Editing a minibinder against 7,8-dihydroneopterin aldolase from Rhodospirillales

Target sequence: MVARGGARGARGVNDAPDAEGRRRLVFVRGLALQARLGVHPHEKAAPQRVVIGVELAVQDDAAPFSIGADDFRRVVDYERVVKAARAVAASGHTLLVETLAERIAEAALADPRVLRARITVEKPDAFPDAASVGVVIERIRPE

Starting binder sequence: MELVKVEVEDDEDDYTITGEFRDPETGESVSVFMIIPKDKGFDPDDDDRVIRMARRAFKVLMGI

Here is the predicted structure of the unmutated complex.
């Protein structure tokens, strides 16, 4: 039990020992953006198309024991995650695709209910002989 | 960064090569992927070529 100011009511109504059953997968796929990205001079001259994927493991206080309250504030706000990705992509020139993905993961993990973030960033126009090339990173909330 | 793992995934229209690269000093990893349409004649069982494609993807993405 984390001690906080204010009154403690009934101790943890969701003190079930199986924390793994309290997770949901939340995702955004195919988020297409323009980003200033890359180390080559032509990449520094103009933004390029990137495609971003976000997959989050989110703590769900009611699962697996019951259907949770139908309360918008209970779930991770997809719009906030998309907004953060757009802001990171617009924030100036990023040299490495990994750095862009790391910044998006950091923004997603700012919500304490997000336990793990898996970010993909694709450069679909980078190779003429491939449909796409990209990075995948995963970041896990520290204990 | 060292290539520590390579996989090929067989989807309906594409092969996806995934390479995991690890920094031996920090232990941090990044995975890169390349999606290759099946009509390009890529042989997913050619291990040397799969490894070369993973390294090629890494070089382009990391700007080296």
């Amino acid at each position: 039990m984390v001690a906080r100011g204010g009154a403690r009511g009934a101790r943890g109504v969701n003190d079930a020992p199986d924390a793994e059953g309290r997770r949901r997968l939340v995702f955004v796929r195919g988020l297409a953006l323009q980003a200033r990205l890359g180390v080559h001079p032509h990449e520094k001259a103009a933004p390029q198309r990137v495609v971003i994927g976000v997959e989050l493991a989110v703590q769900d206080d009611a699962a697996p024991f019951s259907i949770g309250a139908d309360d918008f504030r209970r779930v991770v706000d997809y719009e906030r995650v998309v907004k953060a990705a757009r802001a990171v992509a617009a924030s100036g020139h990023t040299l490495l695709v990994e750095t862009l993905a790391e910044r998006i993961a950091e923004a997603a993990l700012a919500d304490p209910r997000v336990l793990r973030a898996r970010i993909t960033v694709e450069k679909p126009d980078a190779f003429p002989d491939a449909a796409s090339v990209g990075v995948v990173i995963e970041r896990i909330r520290p204990e | 960064m060292e290539l520590v793992k390579v996989e090929v995934e067989d989807d309906e229209d594409d092969y996806t090569i995934t390479g995991e690269f690890r920094d031996p000093e920090t232990g941090e990893s990044v995975s890169v992927f390349m999606i290759i349409p099946k009509d390009k004649g890529f042989d997913p069982d050619d291990d040397d070529r799969v490894i070369r494609m993973a390294r090629r993807a890494f070089k382009v993405l990391m700007g080296i």

All structures and binding effects described here were computed, and none was measured.

Trial 1. Seemingly, the K5R variant's predicted affinity for the target was about the same as that of the running best, the starting design. Position 5, in the binder's first strand, had no lasting contact with the target as either lysine or arginine. Elsewhere, binder M34 gained contact with target V133, and binder L61 lost touch with target V135. The edit was not kept.

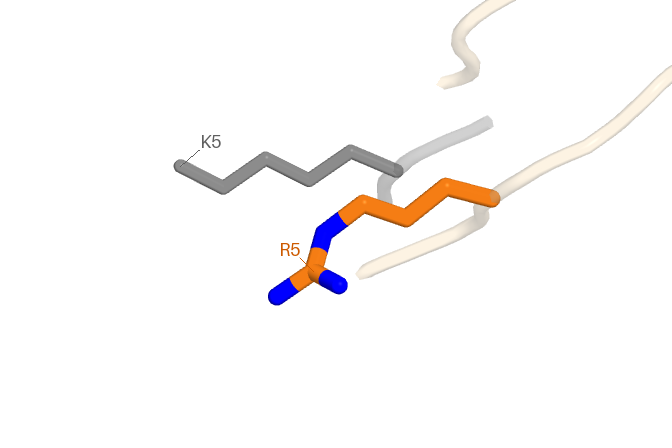
K5R, with the old side chain in gray and the new one in orange; target residues, blue in the close-ups, are too distant to appear here. Here and below, any dashes link polar atoms that lie close in one sampled model; the discussion ignores those that don't recur across predictions.

Trial 2. The computed binding call for R56N was no real change. In the binder's helix, R56 had rested against target F127 and formed a salt bridge with target D129. The shorter, neutral asparagine kept the F127 contact but gave up the bridge, which suggested that this charge pair contributed little. R56 stayed.

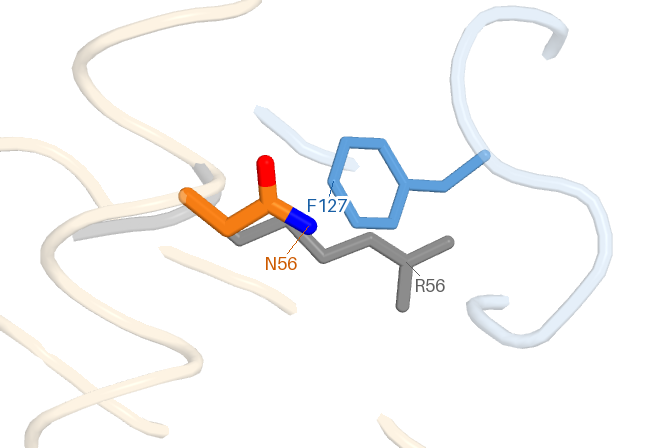
R56N beside target F127, with the old binder superimposed on the new pose.

Trial 3. In the L61Q variant, the modelled interaction with the target was roughly preserved. The helix residue L61 had nestled among target V97, K123, V133, G134 and V135. Glutamine retained the V135 contact and formed a hydrogen bond to target E98, while the binder's pose shifted. The new polar contact may have offset the lost packing, and the edit was set aside.

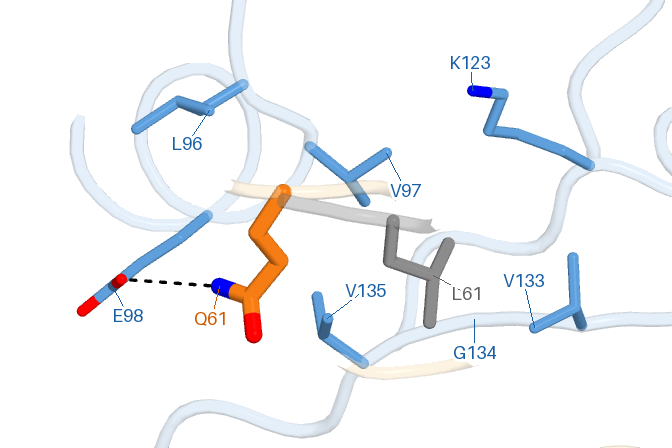
L61Q among target V97, E98, K123 and V133 to V135.

Trial 4. F33D+L61I appeared to have lower predicted affinity than the running best, and it could not be placed reliably on the target. F33, in the binder's third strand, had spread its ring over target T120, E122 and G134 to V136, with its backbone hydrogen-bonded to G134. Aspartate would remove that broad surface and put a negative charge near E122. This was a plausible cause, but the accompanying change to a β-branched residue at 61 could not be excluded. Both edits were dropped.

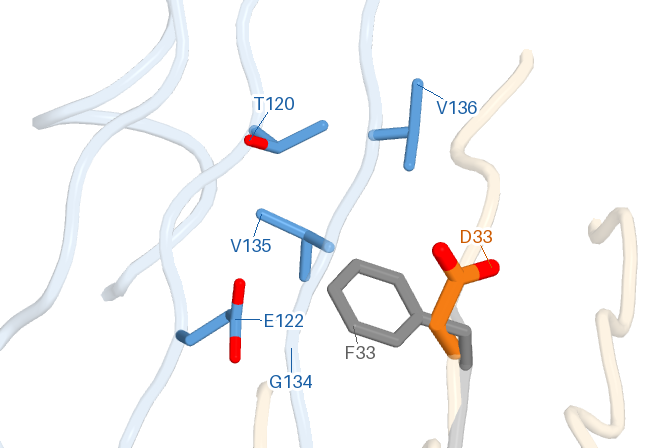
F33D near target T120, E122 and G134 to V136, with the variant superimposed on the earlier pose.

Trial 5. For L61N, the predicted binding call was essentially no change. Asparagine stayed against target V97 and G134, hydrogen-bonded to the backbone of G134, and made a main-chain hydrogen bond with V97. The neighbouring binder V60 gained a backbone hydrogen bond to target K123 and contact with V133. As with glutamine, polar bonds seemed able to stand in for some of leucine's packing. L61 remained.

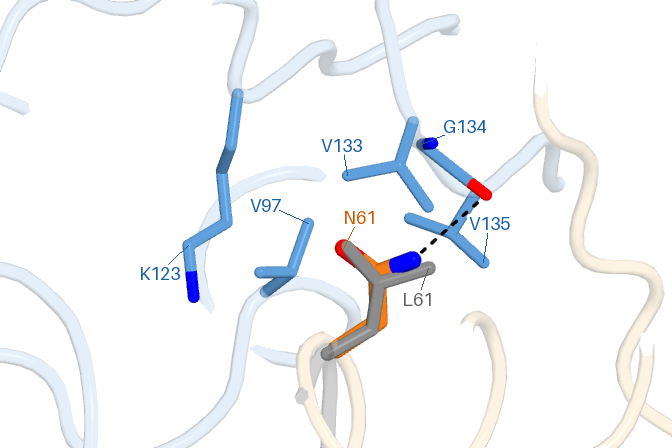
L61N near target V97, K123 and V133 to V135, with the old binder superimposed on the new pose.

Trial 6. In the E28Y+F33S+G63V variant, the predicted interaction was weakened, and no dependable binding arrangement emerged. Binder E28, in the third strand, had sat near the like-charged target E102, and the loop residue G63 had only grazed target V39. Serine at 33 removed the ring that had covered the target's strands. That echoed trial 4, although the three edits could not be separated. None was retained.

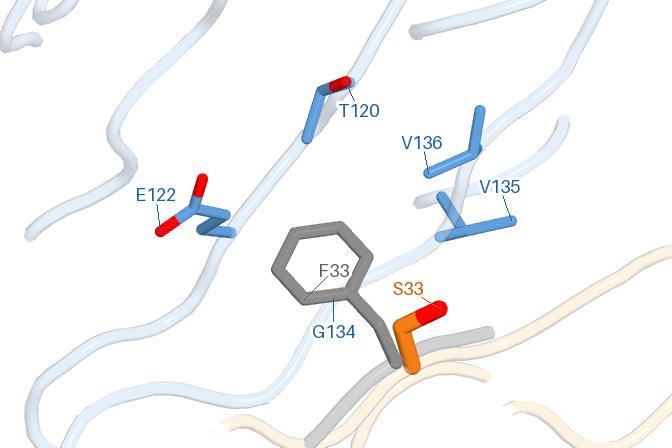
F33S with target T120, E122 and G134 to V136.

Trial 7. The F33Y variant's computed affinity seemed about equal to that of the running best. Tyrosine preserved the ring's contacts and the backbone bond to target G134, and it added a hydrogen bond to target E122. The site evidently had room for a hydroxyl, but the extra bond brought no clear benefit, perhaps because both partners had to give up water to form it. F33 stayed.

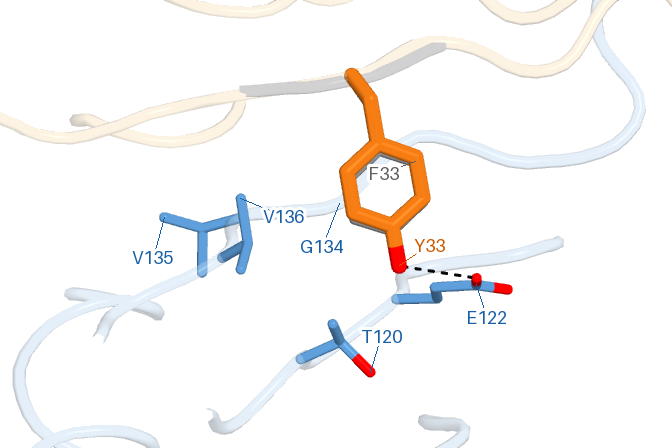
F33Y against target T120, E122 and G134 to V136, with the old binder superimposed on the new pose.

Trial 8. The computed call for F33Q was a loss of binding, with no trustworthy pose. This time the change at 33 stood alone. Glutamine can form hydrogen bonds but lacks the broad, flat face shared by phenylalanine and tyrosine. The comparison implied that a ring lying across target G134 and its neighbours helped anchor the binder. The edit was rejected.

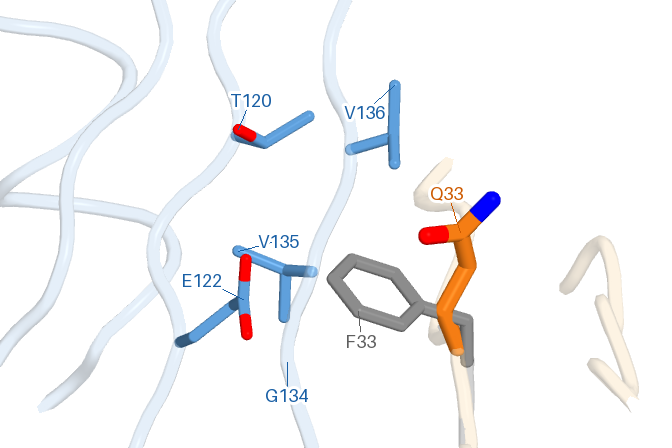
F33Q near target T120, E122 and G134 to V136, with the variant superimposed on the earlier pose.

Trial 9. With V30Y, the predicted interaction was largely preserved. V30, in the binder's third strand, had only brushed target E98 and V135 to I137, whereas tyrosine settled against E98. Binder V32 and M62 gained contact with target V135 as F33 lost it, so the packing seemed to have been redistributed without net benefit. The edit was not carried forward.

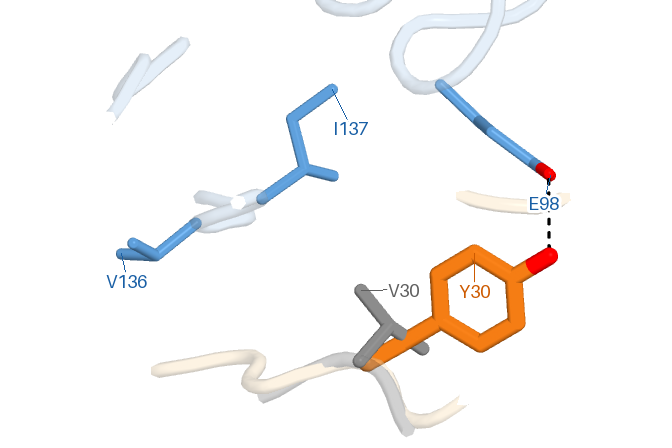
V30Y near target E98, V136 and I137, with the old binder superimposed on the new pose.

Trial 10. The V30I variant's predicted affinity also looked about the same as that of the running best. Isoleucine kept the β-branching that suits a strand and made firmer contact with target E98 and V135. Neither larger residue had helped, so extra bulk at 30 appeared to be tolerated but unrewarded. V30 remained.

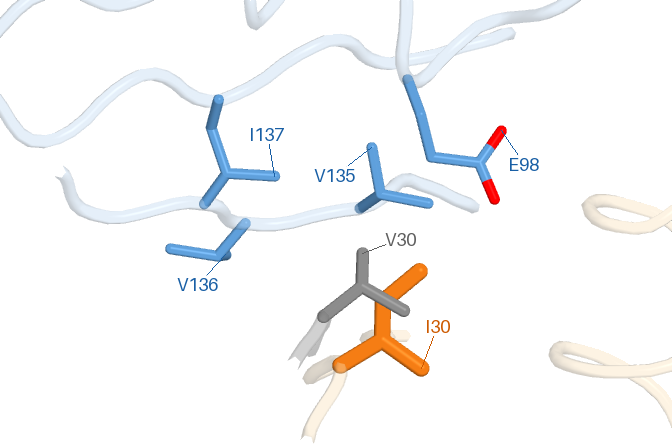
V30I beside target E98 and V135 to I137.

Trial 11. The predicted binding call for V60A was a gain. Like valine, alanine at this helix position lay against target F127, and its backbone now hydrogen-bonded to target K123. That bond had also appeared in trial 5 without a gain, so it was unlikely to be the whole explanation. Alanine is smaller and favors a helix more than valine does, which may have helped the helix sit against the target. This variant became the running best.

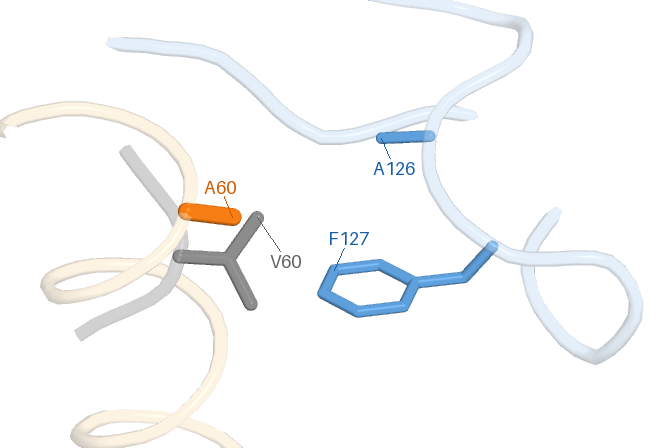
V60A next to target A126 and F127.

Trial 12. In the K5Y+V32L+R56G variant, the modelled interaction was weakened. Y5 reached target A3 and G5, and L32, like valine before it, only skimmed target G134 and V135. G56 lost the salt bridge to target D129 and most of the contact with F127. Binder M34, I35 and P37 each lost contact with target A130 or A131, although I36 and A57 gained contacts nearby. Glycine may have loosened the helix, or leucine may have disturbed the third strand, but neither was isolated. All three edits were discarded.

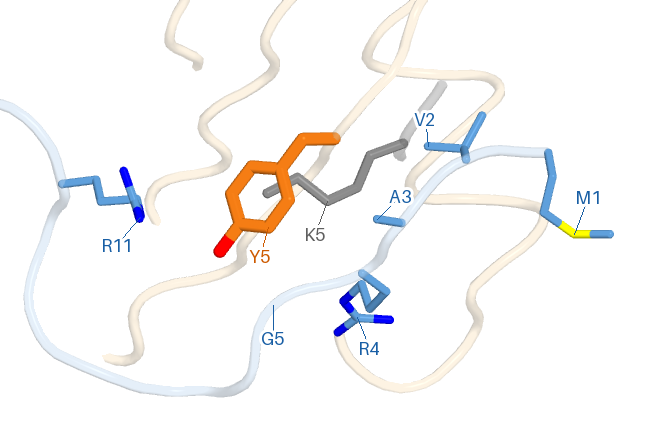
K5Y near target M1 to G5 and R11.

Trial 13. K5M+F33W+M62Q seemed to have lower predicted affinity than the running best, and its placement on the target was uncertain. Binder K5 had made no persistent contact, while the loop residue M62 had leaned on target E98. Tryptophan kept position 33 aromatic, but its double ring may have been too large for a site that accepted phenylalanine and tyrosine. The other edits left that inference open, and none was kept.

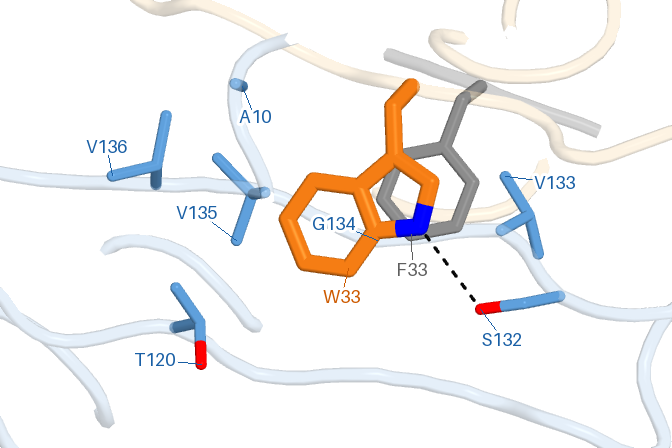
F33W near target T120 and S132 to V136.

Trial 14. For A57L, the computed binding call was a gain. In the binder's helix, A57 had scarcely reached target V133, whereas leucine made contact with both V133 and F127. It probably filled a hydrophobic gap that alanine had left open. Binder V30 also gained contact with target I137, and F33 with V133. Binder R56 and A60 came away from F127, and the bridge from R56 to target D129 disappeared, again suggesting that it was dispensable. A57L joined the running best.

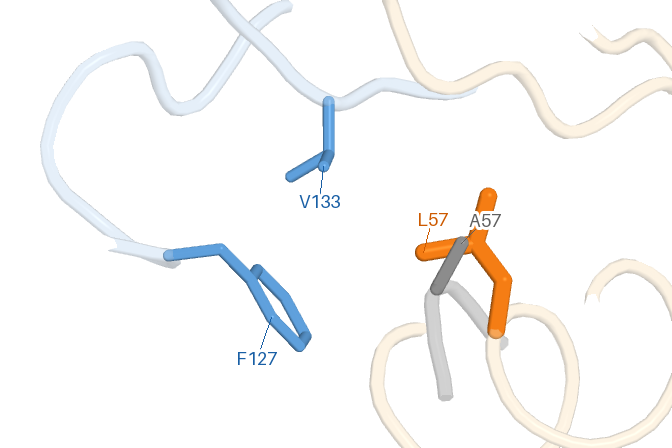
A57L with target F127 and V133.

Trial 15. In the V32A variant, the predicted interaction was greatly weakened. Both valine and alanine at this third-strand position made only slight contact with target G134 and V135, so direct contacts did not explain the size of the loss. Several changes from trial 14 were reversed: binder V30 left target I137, F33 left V133, and the R56 bridge and the A60 contact with F127 returned. Valine may have been supporting the strand or the binder's core, holding F33 in position. V32 stayed.

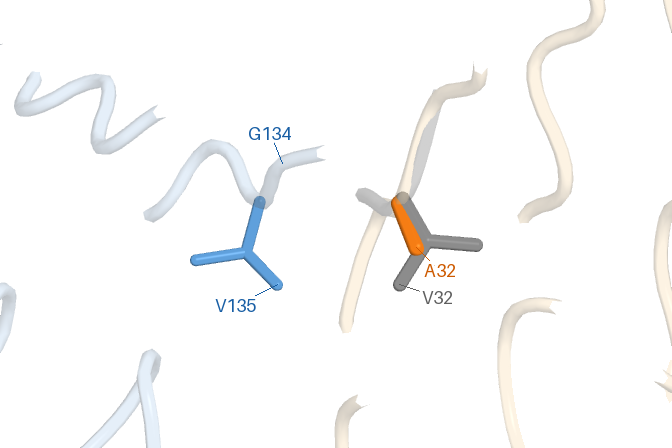
V32A beside target G134 and V135.

Trial 16. Seemingly, E20V+S29E had higher predicted affinity than the running best. Position 20, in the binder's second strand, had no stable target contact before or after, and position 29, in the third, remained at the fringe of target I137 and R139. The new contacts arose elsewhere: binder V6 and V8 formed backbone hydrogen bonds with target M1 and A3, and binder D47 met target V2. Valine may have steadied the sheet, and glutamate may have suited the nearby R139, but the contacts singled out neither edit. Both entered the running best.

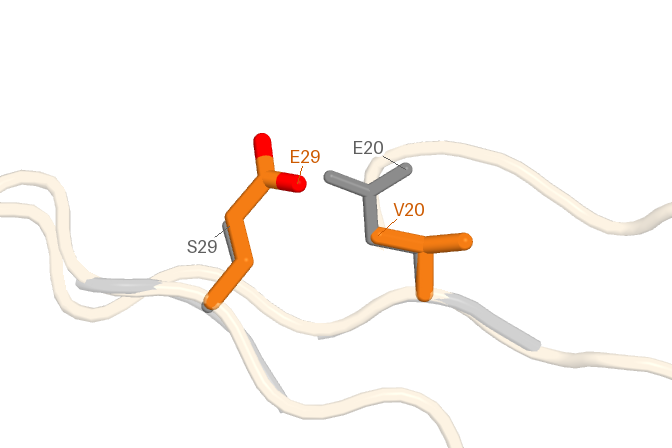
E20V+S29E, with the old binder superimposed on the new pose and no target residue near enough to be drawn.

Trial 17. The predicted binding call for E28R+S31D+I64Q was a gain. Binder E28 had by now formed a salt bridge with target R139 while still lying near the like-charged E102. Arginine reversed this arrangement, bridging to E102 and resting against R139 despite their shared charge. Binder E29 gained a backbone hydrogen bond to R139. D31 kept serine's backbone pairing with target V136, and the terminal position 64 stayed clear of the target. The charge reversal was a plausible contributor, but it was never tested alone. All three edits were carried into the running best.

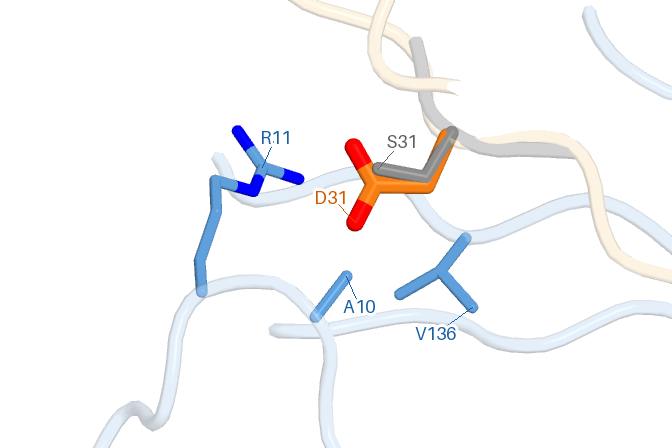
S31D near target A10, R11 and V136.

Trial 18. In the D11S variant, the computed interaction was about preserved. Binder D11, in a loop, had formed a salt bridge with target R8, and serine made no lasting contact in its place. A charge pair between two loops may have been too mobile to add much. D11 was retained.

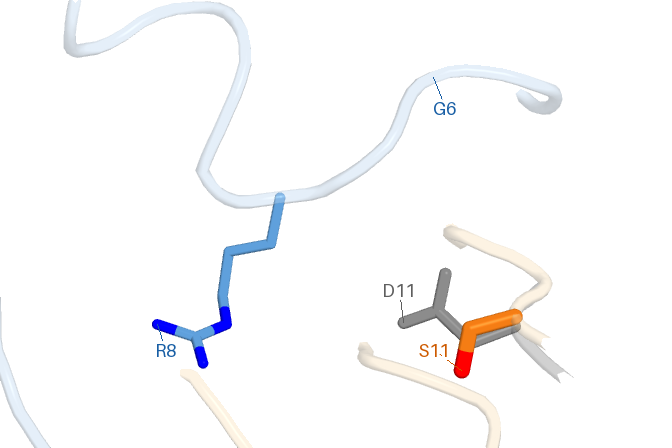
D11S near target G6 and R8.

Trial 19. The F42P variant's predicted affinity appeared lower than that of the running best. Neither residue at this binder loop position held a steady contact with the target, yet binder P37 lost contact with target A131, and L61 with V135. The effect was presumably indirect: proline restricts the backbone, and losing the phenyl ring may have loosened the binder's own packing. The edit was dropped.

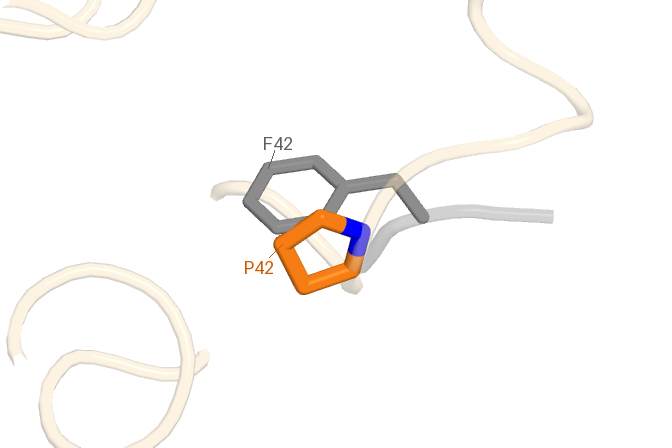
F42P, with no target residue near enough to be drawn.

The overall best was the design from trial 17, carrying E20V+E28R+S29E+S31D+A57L+A60 in place of V60, together with I64Q. It was predicted to bind far better than the starting design, with a confidently modelled interface.

Final binder sequence: MELVKVEVEDDEDDYTITGVFRDPETGREVDVFMIIPKDKGFDPDDDDRVIRMARRLFKALMGQ

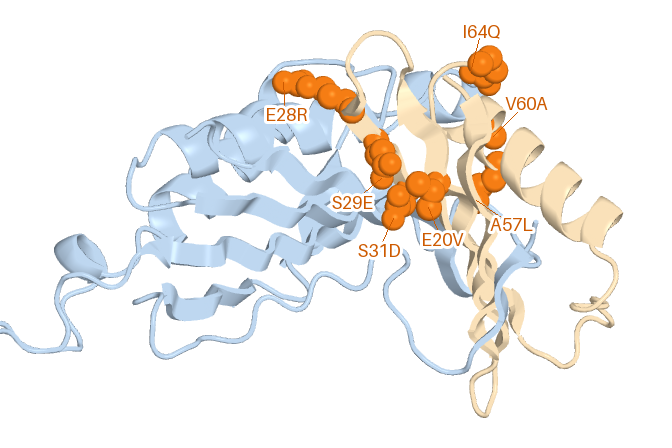
The final complex, with the target in pale blue, the binder in pale orange and the side chains that differ from the start as orange spheres.

For this target, the predictions favored a binder strand paired with the target's A131 to V136 stretch through the backbones of positions 31, 33 and 35, with M34 and P37 covering the adjoining F127, A130 and A131. Position 33 called for phenylalanine or tyrosine. Glutamine there was unfavorable alone, and aspartate, serine and tryptophan appeared only in combinations predicted to bind worse. Valine was preferred at 32 despite its slight contact.

On the helix, the predictions favored leucine at 57, against target F127 and V133, and a small alanine at 60. Position 61 accepted leucine or a polar amide, and position 30 tolerated larger side chains without benefit. Arginine at 28, paired with target E102, belonged to a favorable combination. The final model also engaged the target's N-terminal segment, through backbone bonds from binder V6 and V8 and salt bridges from D45 and D47 to target R4, although none of those positions was edited.

The salt bridges from binder positions 11 and 56 appeared expendable. The predictions argued against removing the ring at 33, shrinking 32 to alanine or putting proline at 42, the last two showing that residues with little or no target contact could still matter.